The target was arsenate reductase from Rhodobacterales.

Target sequence: MIIYGLKTCDTCRKAAKALPGAVLRDVREAAVPQPILRAAHQQFGAALVNTRSTTWRTIPEDSRGGDPLELIAQYPAVMKRPLIDAGGTFYLGWGKDVQAALL

Starting nanobody, numbered sequentially rather than by an antibody scheme: QVQLQESGGGLVQPGGSLRLSCAASGRSVSDDIMSWFRQAPGKEREFVAVAFDYRGRTFYADSVQGRFTVSRDDAKNTVYLQMNSLKPEDTAVYYCAIEDLRSSDENNEYWGQGTQVTVSA

Predicted complex (target, then binder):
Amino acid sequence: MIIYGLKTCDTCRKAAKALPGAVLRDVREAAVPQPILRAAHQQFGAALVNTRSTTWRTIPEDSRGGDPLELIAQYPAVMKRPLIDAGGTFYLGWGKDVQAALL
Amino acid sequence: QVQLQESGGGLVQPGGSLRLSCAASGRSVSDDIMSWFRQAPGKEREFVAVAFDYRGRTFYADSVQGRFTVSRDDAKNTVYLQMNSLKPEDTAVYYCAIEDLRSSDENNEYWGQGTQVTVSA
């Protein structure tokens, strides 16, 4: 079980502590592998990206319509967190529905 | 929560310099993304400069590249914008912002109230 997020993120750390054997991977230190990111984007679509963030606003307007996978690779903080890979089943966030499924 | 206090705005002649400050309180912001935006009357708020992380990565809007410098003093919990070679086109309210990287919420940005910069002959 791999948790993609930030080591600074309180929610990501809570998820990692609550899930036995989970590894928290900081996406600013090592990018989400492209096959994983593609599969997550197929499942979550636009919900994977936080377009309300100031990081999103730093992206040039002409580039915002580009490939969201490339944007996440260049600007990791725009990916919503945590992204949880539970043996090939993906979860996004740490809401009650995600906790009910995994705990 | 974090609160942001901006200062250093004012009236300056073309070619002059100003240094804006944004002091954060409530918690350390050393792990956050810190940025400057500006808004001229009748226009949308636009990006100026960002200090992405502790490694000193910065990025600037084309219109200010080479004239403005963003910097951080994490010991003072403060971000600065040094503005040189100011032009009348730089006249705007300047806003400091942070993106809270400890949070997973979509609403993880915090803004100051802004400081006026006026560049006129």

All structures here were modeled, so every effect on binding should be read as a prediction.

The first mutant combined Ser35→Leu, Leu101→Phe and Ser104→Glu. In the nanobody's CDR1, Ser35 grazed target Thr54. In CDR3, Leu101 packed against target Leu6 and hydrogen-bonded through its backbone to Thr8, while Ser104 hydrogen-bonded to target Thr11 and leaned on Arg81. Predicted affinity fell sharply, and no reliable binding mode emerged. All three replacements added bulk, so crowding was plausible.

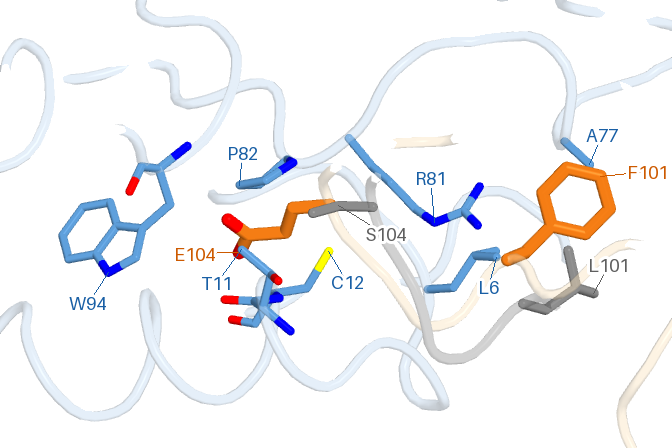
Leu101→Phe and Ser104→Glu overlaid on the earlier pose near target Leu6, Thr11 and Arg81, with old side chains gray, new ones orange and target residues blue. Throughout, dashed lines are the polar contacts of just the one model drawn; the text goes by what most predictions agree on, which may be fewer bonds.

Next came Tyr54→Phe, Leu101→Thr and Asn107→Phe. Tyr54 in CDR2 brushed target Arg28, Leu101 lay against target Leu6, and Asn107 in CDR3 hydrogen-bonded to target Arg52. This ranked worse than the incumbent, still the starting design. Thr101 kept leucine's contacts and added hydrogen bonds to target Thr8 and the Cys9 backbone, but neither phenylalanine made steady contact, and framework Phe37 lost its packing on target Thr54. Leaving Arg52 without its polar partner may have contributed.

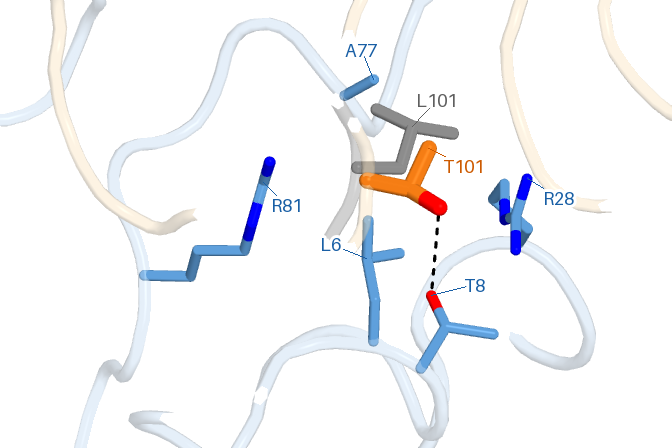
Leu101→Thr beside target Leu6, Thr8 and Arg28.

Ile33→Val, Arg55→Gly and Asn107→Asp altered two marginal contacts, CDR1 Ile33 with target Thr55 and Ala77 and CDR2 Arg55 with target Arg28, plus the hydrogen bond to target Arg52. The mutant ranked far worse and could not be placed with confidence. Aspartate ought to suit an arginine, so the trimmed isoleucine or flexible glycine seemed likelier causes.

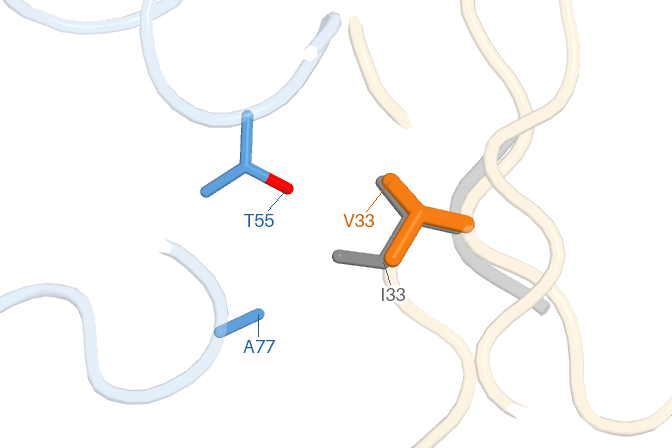
Ile33→Val near target Thr55 and Ala77.

Arg55→Glu, Leu101→Met and Asp105→Asn changed the residues near target Arg28, Leu6 and Asn50, respectively; only the leucine had made substantial contact. Predicted affinity fell, and the pose became uncertain. Flexible methionine may have fitted less snugly, though two charges changed as well.

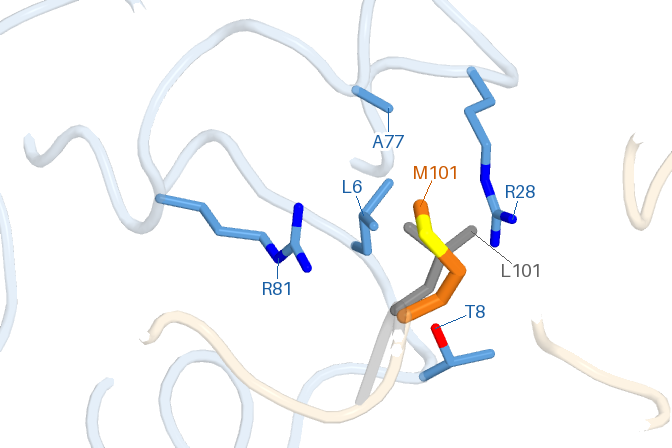
Leu101→Met near target Leu6, Thr8 and Arg81.

Another mutant carried Val50→Thr, Asp53→Trp and Asn108→Thr. In CDR2, Val50 packed on target Thr58 and Asp53 skimmed target Arg28, while CDR3 Asn108 lightly touched target Asn50, Ser53 and Arg81. It ranked much worse, with no dependable pose. Making a packing residue polar, or swapping an acid beside arginine for a large ring, could each have hurt.

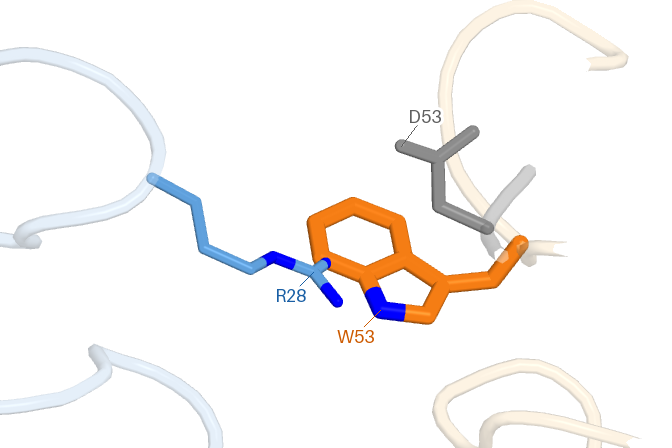
Asp53→Trp overlaid on the earlier pose beside target Arg28.

Val50→Glu, Arg55→Ala and Leu101→Ile revisited the contacts with target Thr58, Arg28 and Leu6. A steep fall in predicted affinity followed, and the binding mode was unresolved. Burying a charge against Thr58 would probably be costly, but the reshaped side chain at 101 was also suspect.

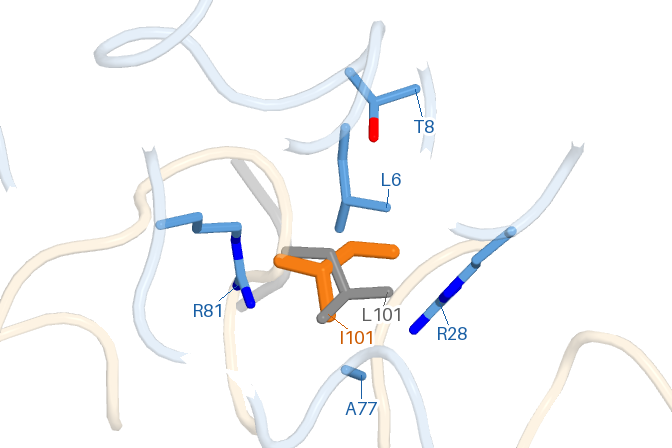
Leu101→Ile near target Leu6, Thr8 and Arg28.

Leu101→Val was then tried alone, at the contact with target Leu6 and Thr8. It ranked far worse and gave no trustworthy pose, so this one replacement was enough to upset the model. Leucine's reach and shape apparently mattered beyond its hydrophobicity. Similarly sized threonine had kept a pose, perhaps helped by its extra hydrogen bond to Thr8.

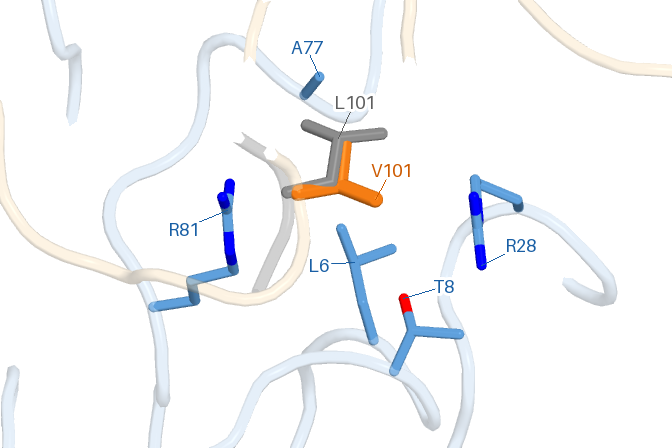
Leu101→Val near target Leu6, Thr8 and Ala77.

Asp31→Thr, Glu106→Asp and Glu109→Asp followed. CDR1 Asp31 packed on target Thr8. In CDR3, Glu106 contacted target Asn50 and formed a salt bridge with Lys80, while Glu109 rested on target Thr54 and paired with Arg57. Predicted affinity rose, making this the new incumbent. Thr31 still touched Thr8, and Asp106 kept its salt bridge and its backbone hydrogen bond to Asn50. Asp109 stayed on Thr54 but lost Arg57. The contacts did not explain the gain, although shorter acids may give up less flexibility on binding.

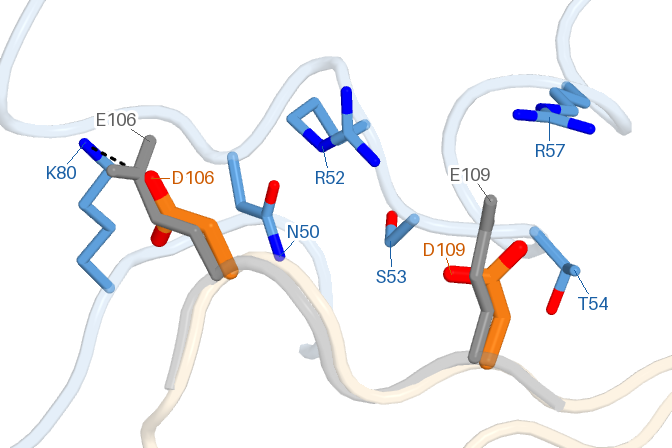
Glu106→Asp and Glu109→Asp among target Asn50, Thr54, Arg57 and Lys80.

On that background came Arg55→Gln, Ser103→His and Ser104→Ile. Arg55 now formed a salt bridge with target Glu29, the Ser103 backbone hydrogen-bonded to target Arg81, and Ser104 bonded to target Thr11. The ranking was far worse and the pose unreliable. The mutant gave up a charge and a hydroxyl that both had partners, and probably crowded CDR3 too.

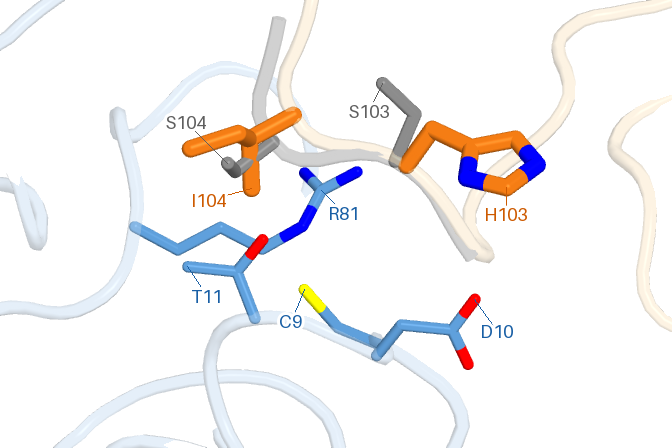
Ser103→His and Ser104→Ile near target Asp10, Thr11 and Arg81.

Asp105→Glu lengthened a CDR3 residue that only grazed target Asn50. Predicted affinity was essentially unchanged, and the incumbent stayed. Glutamate made the same faint contact, suggesting room for either acid.

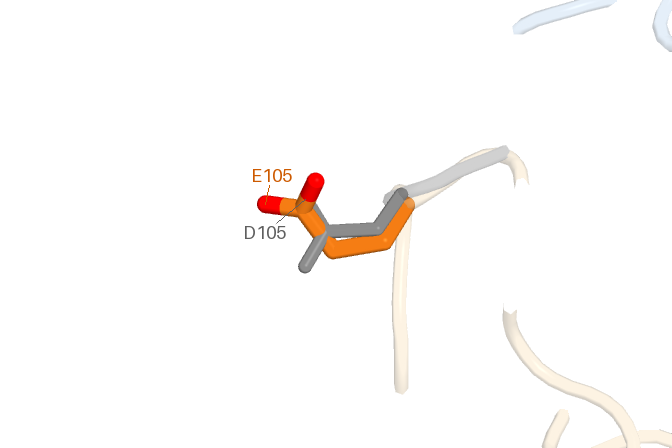
Asp105→Glu, with no target residue close enough to be drawn.

Ile33→Leu, Asp106→Ser and Asn107→Thr were tested together. Ile33 lay loosely by target Thr55 and Ala77, Asp106 paired with target Lys80, and Asn107 by now only brushed target Arg52. Predicted affinity fell heavily, with no convincing placement. Serine could not preserve the salt bridge, but that loss was not isolated.

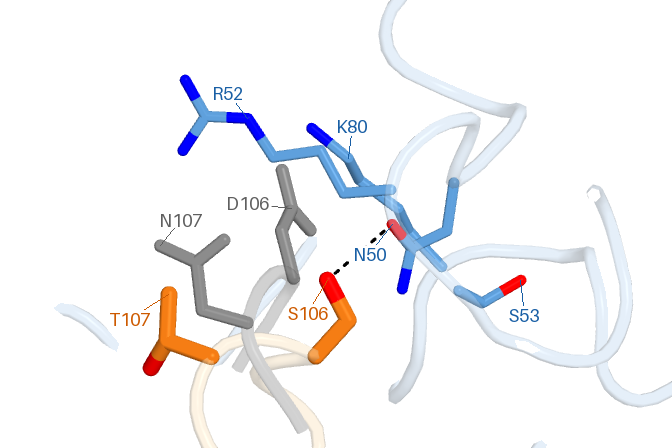
Asp106→Ser and Asn107→Thr near target Asn50, Arg52 and Lys80.

Val50→Ile, Leu101→Pro and Arg102→Leu affected the packing on target Thr58 and a CDR3 stretch whose backbone hydrogen-bonded to target Thr8, Cys9 and Asp10. This mutant ranked far worse and had no settled pose. Proline lacks an amide hydrogen and restricts the chain, so it probably disrupted that pairing.

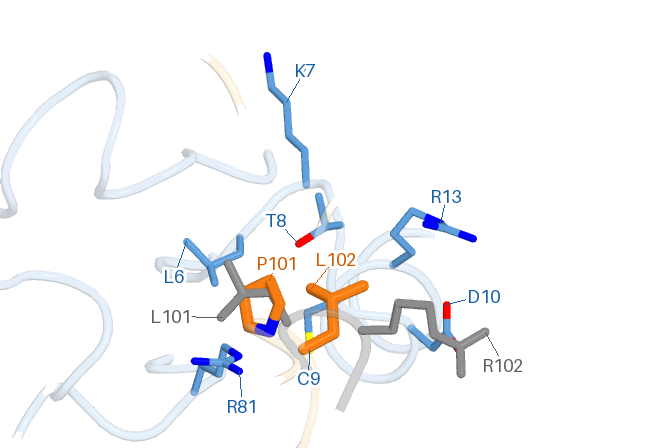
Leu101→Pro and Arg102→Leu overlaid on the earlier pose along target Thr8, Cys9 and Asp10.

Ile33→Leu by itself probed the light contact with target Thr55 and Ala77. Predicted affinity fell sharply, and the pose was again doubtful. This replacement could therefore have accounted for the earlier result with Ser106 and Thr107. Such faint contacts hardly explained it; isoleucine's shape may have supported the nanobody's own loops.

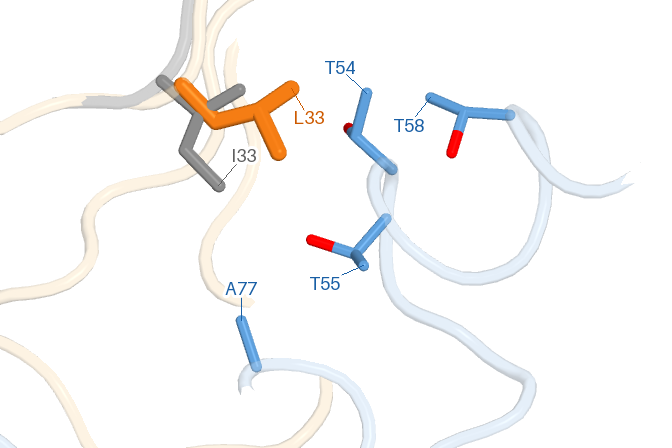
Ile33→Leu near target Thr54, Thr55 and Ala77.

Leu101→His, Ser103→Gly and Ser104→Gln replaced CDR3 residues that touched target Leu6, Arg81 and Thr11, respectively. The result ranked much worse, without a credible binding mode. A polar ring, a looser backbone and a longer side chain could all have disturbed the loop's fit.

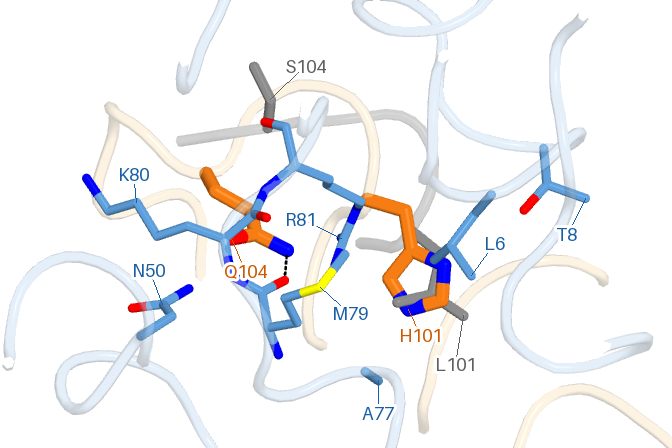
Leu101→His and Ser104→Gln near target Leu6, Thr8 and Arg81.

Then came Ser35→Gly, Asp53→Gly and Leu101→Ile. Ser35 skimmed target Thr54, Asp53 now formed a salt bridge with target Arg28, and Leu101 still packed on target Leu6. Predicted affinity fell a long way, leaving the pose undetermined. Losing the salt bridge and changing the shape at 101 were both plausible causes.

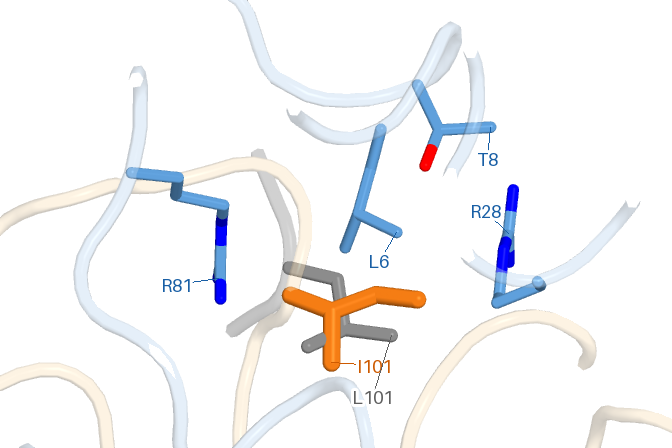
Leu101→Ile beside target Leu6, Thr8 and Arg81.

Thr31→Asp, Tyr54→Ala and Asn107→Asp restored the original residue against target Thr8, removed a ring with no steady contact, and charged the residue brushing target Arg52. The mutant ranked better and became the incumbent. Asp31 packed as before, Ala54 made no steady contact, and Asp107 gained a salt bridge with Arg52. That bridge was the most evident explanation, though it was not tested alone, and the same replacement had ranked far worse alongside Val33 and Gly55.

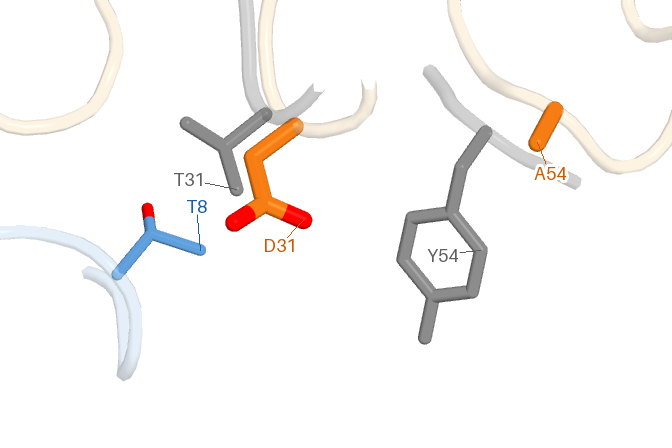
Thr31→Asp and Tyr54→Ala, with target Thr8.

Phe59→Leu changed a CDR2 residue in slight contact with target Thr58 and Tyr75. Predicted affinity rose, and the replacement was carried forward. Leu59 packed against Tyr75, suggesting that the smaller aliphatic side chain settled against that ring more easily.

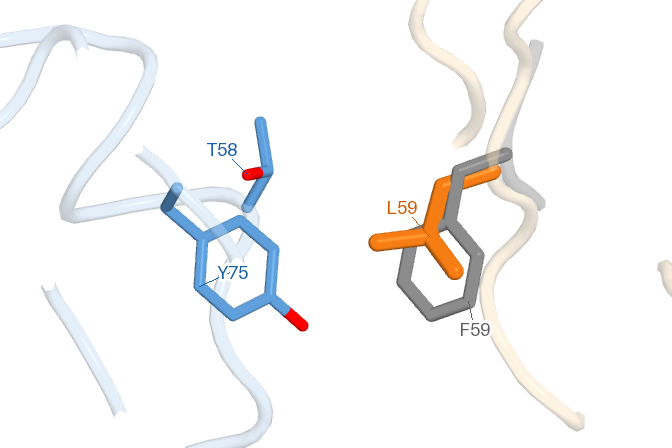
Phe59→Leu beside target Thr58 and Tyr75.

Leu101→Tyr, Ser104→Tyr and Asn108→Gln followed. Leu101 now packed on both Leu6 and Arg28 of the target, Ser104 bonded to target Thr11, and Asn108 remained peripheral near target Asn50, Ser53 and Arg81. This ranked far worse and yielded no reliable pose. Two tyrosines were probably too bulky for this closely fitted loop.

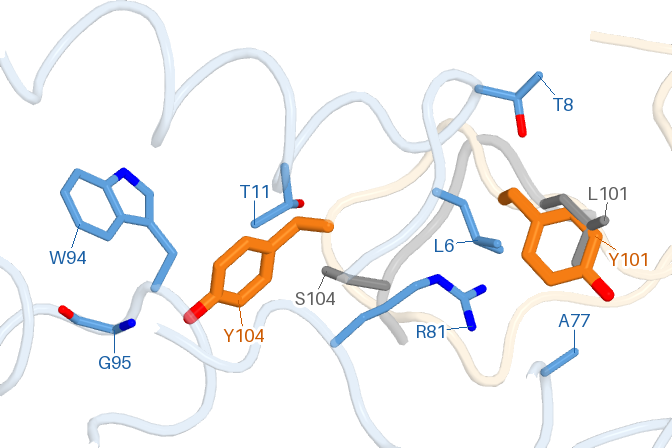
Leu101→Tyr and Ser104→Tyr near target Leu6, Thr11 and Arg81.

The best design was thus the Phe59→Leu mutant, which also carried Tyr54→Ala, Glu106→Asp, Asn107→Asp and Glu109→Asp. It ranked far better than the start and had a confidently modeled interface, in which Asp109 did pair with target Arg57.

Final sequence: QVQLQESGGGLVQPGGSLRLSCAASGRSVSDDIMSWFRQAPGKEREFVAVAFDARGRTLYADSVQGRFTVSRDDAKNTVYLQMNSLKPEDTAVYYCAIEDLRSSDDDNDYWGQGTQVTVSA

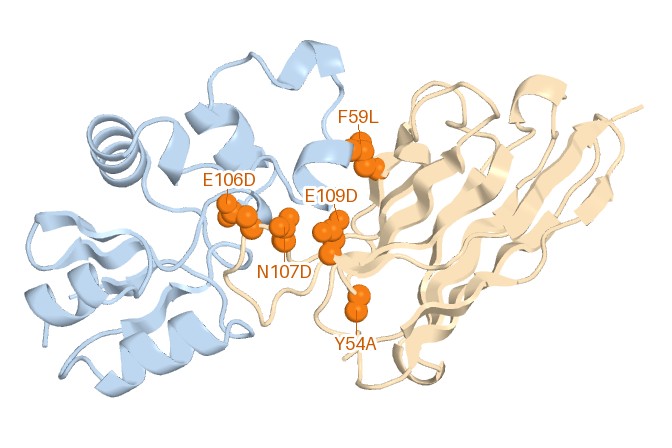
The final complex, with the target pale blue, the binder pale orange and side chains that differ from the start as orange spheres.

The predictions favored a binder whose CDR3 backbone, at 101–103, hydrogen-bonded to target Thr8, Cys9, Asp10 and Arg81, with leucine at 101 against target Leu6 and a small hydroxyl side chain at 104 for target Thr11. They also favored aspartates facing the target's basic residues: binder 53 with Arg28, 106 with Lys80, 107 with Arg52 and 109 with Arg57.

Binder Glu99, which was never varied, hydrogen-bonded to target Thr54 and Thr55. Hydrophobic side chains supplied the surrounding packing, with Phe37 and Trp111 on target Thr54, Phe47 and Val50 on target Thr58, and Phe52 and Leu59 on target Tyr75.

The clearest things to avoid were Leu101→Val and Ile33→Leu, each of which sharply lowered predicted affinity on its own. Every other mutant that altered binder positions 33 or 101, replaced Val50 or Asp53, or enlarged Ser104 also ranked worse, though always with other replacements present.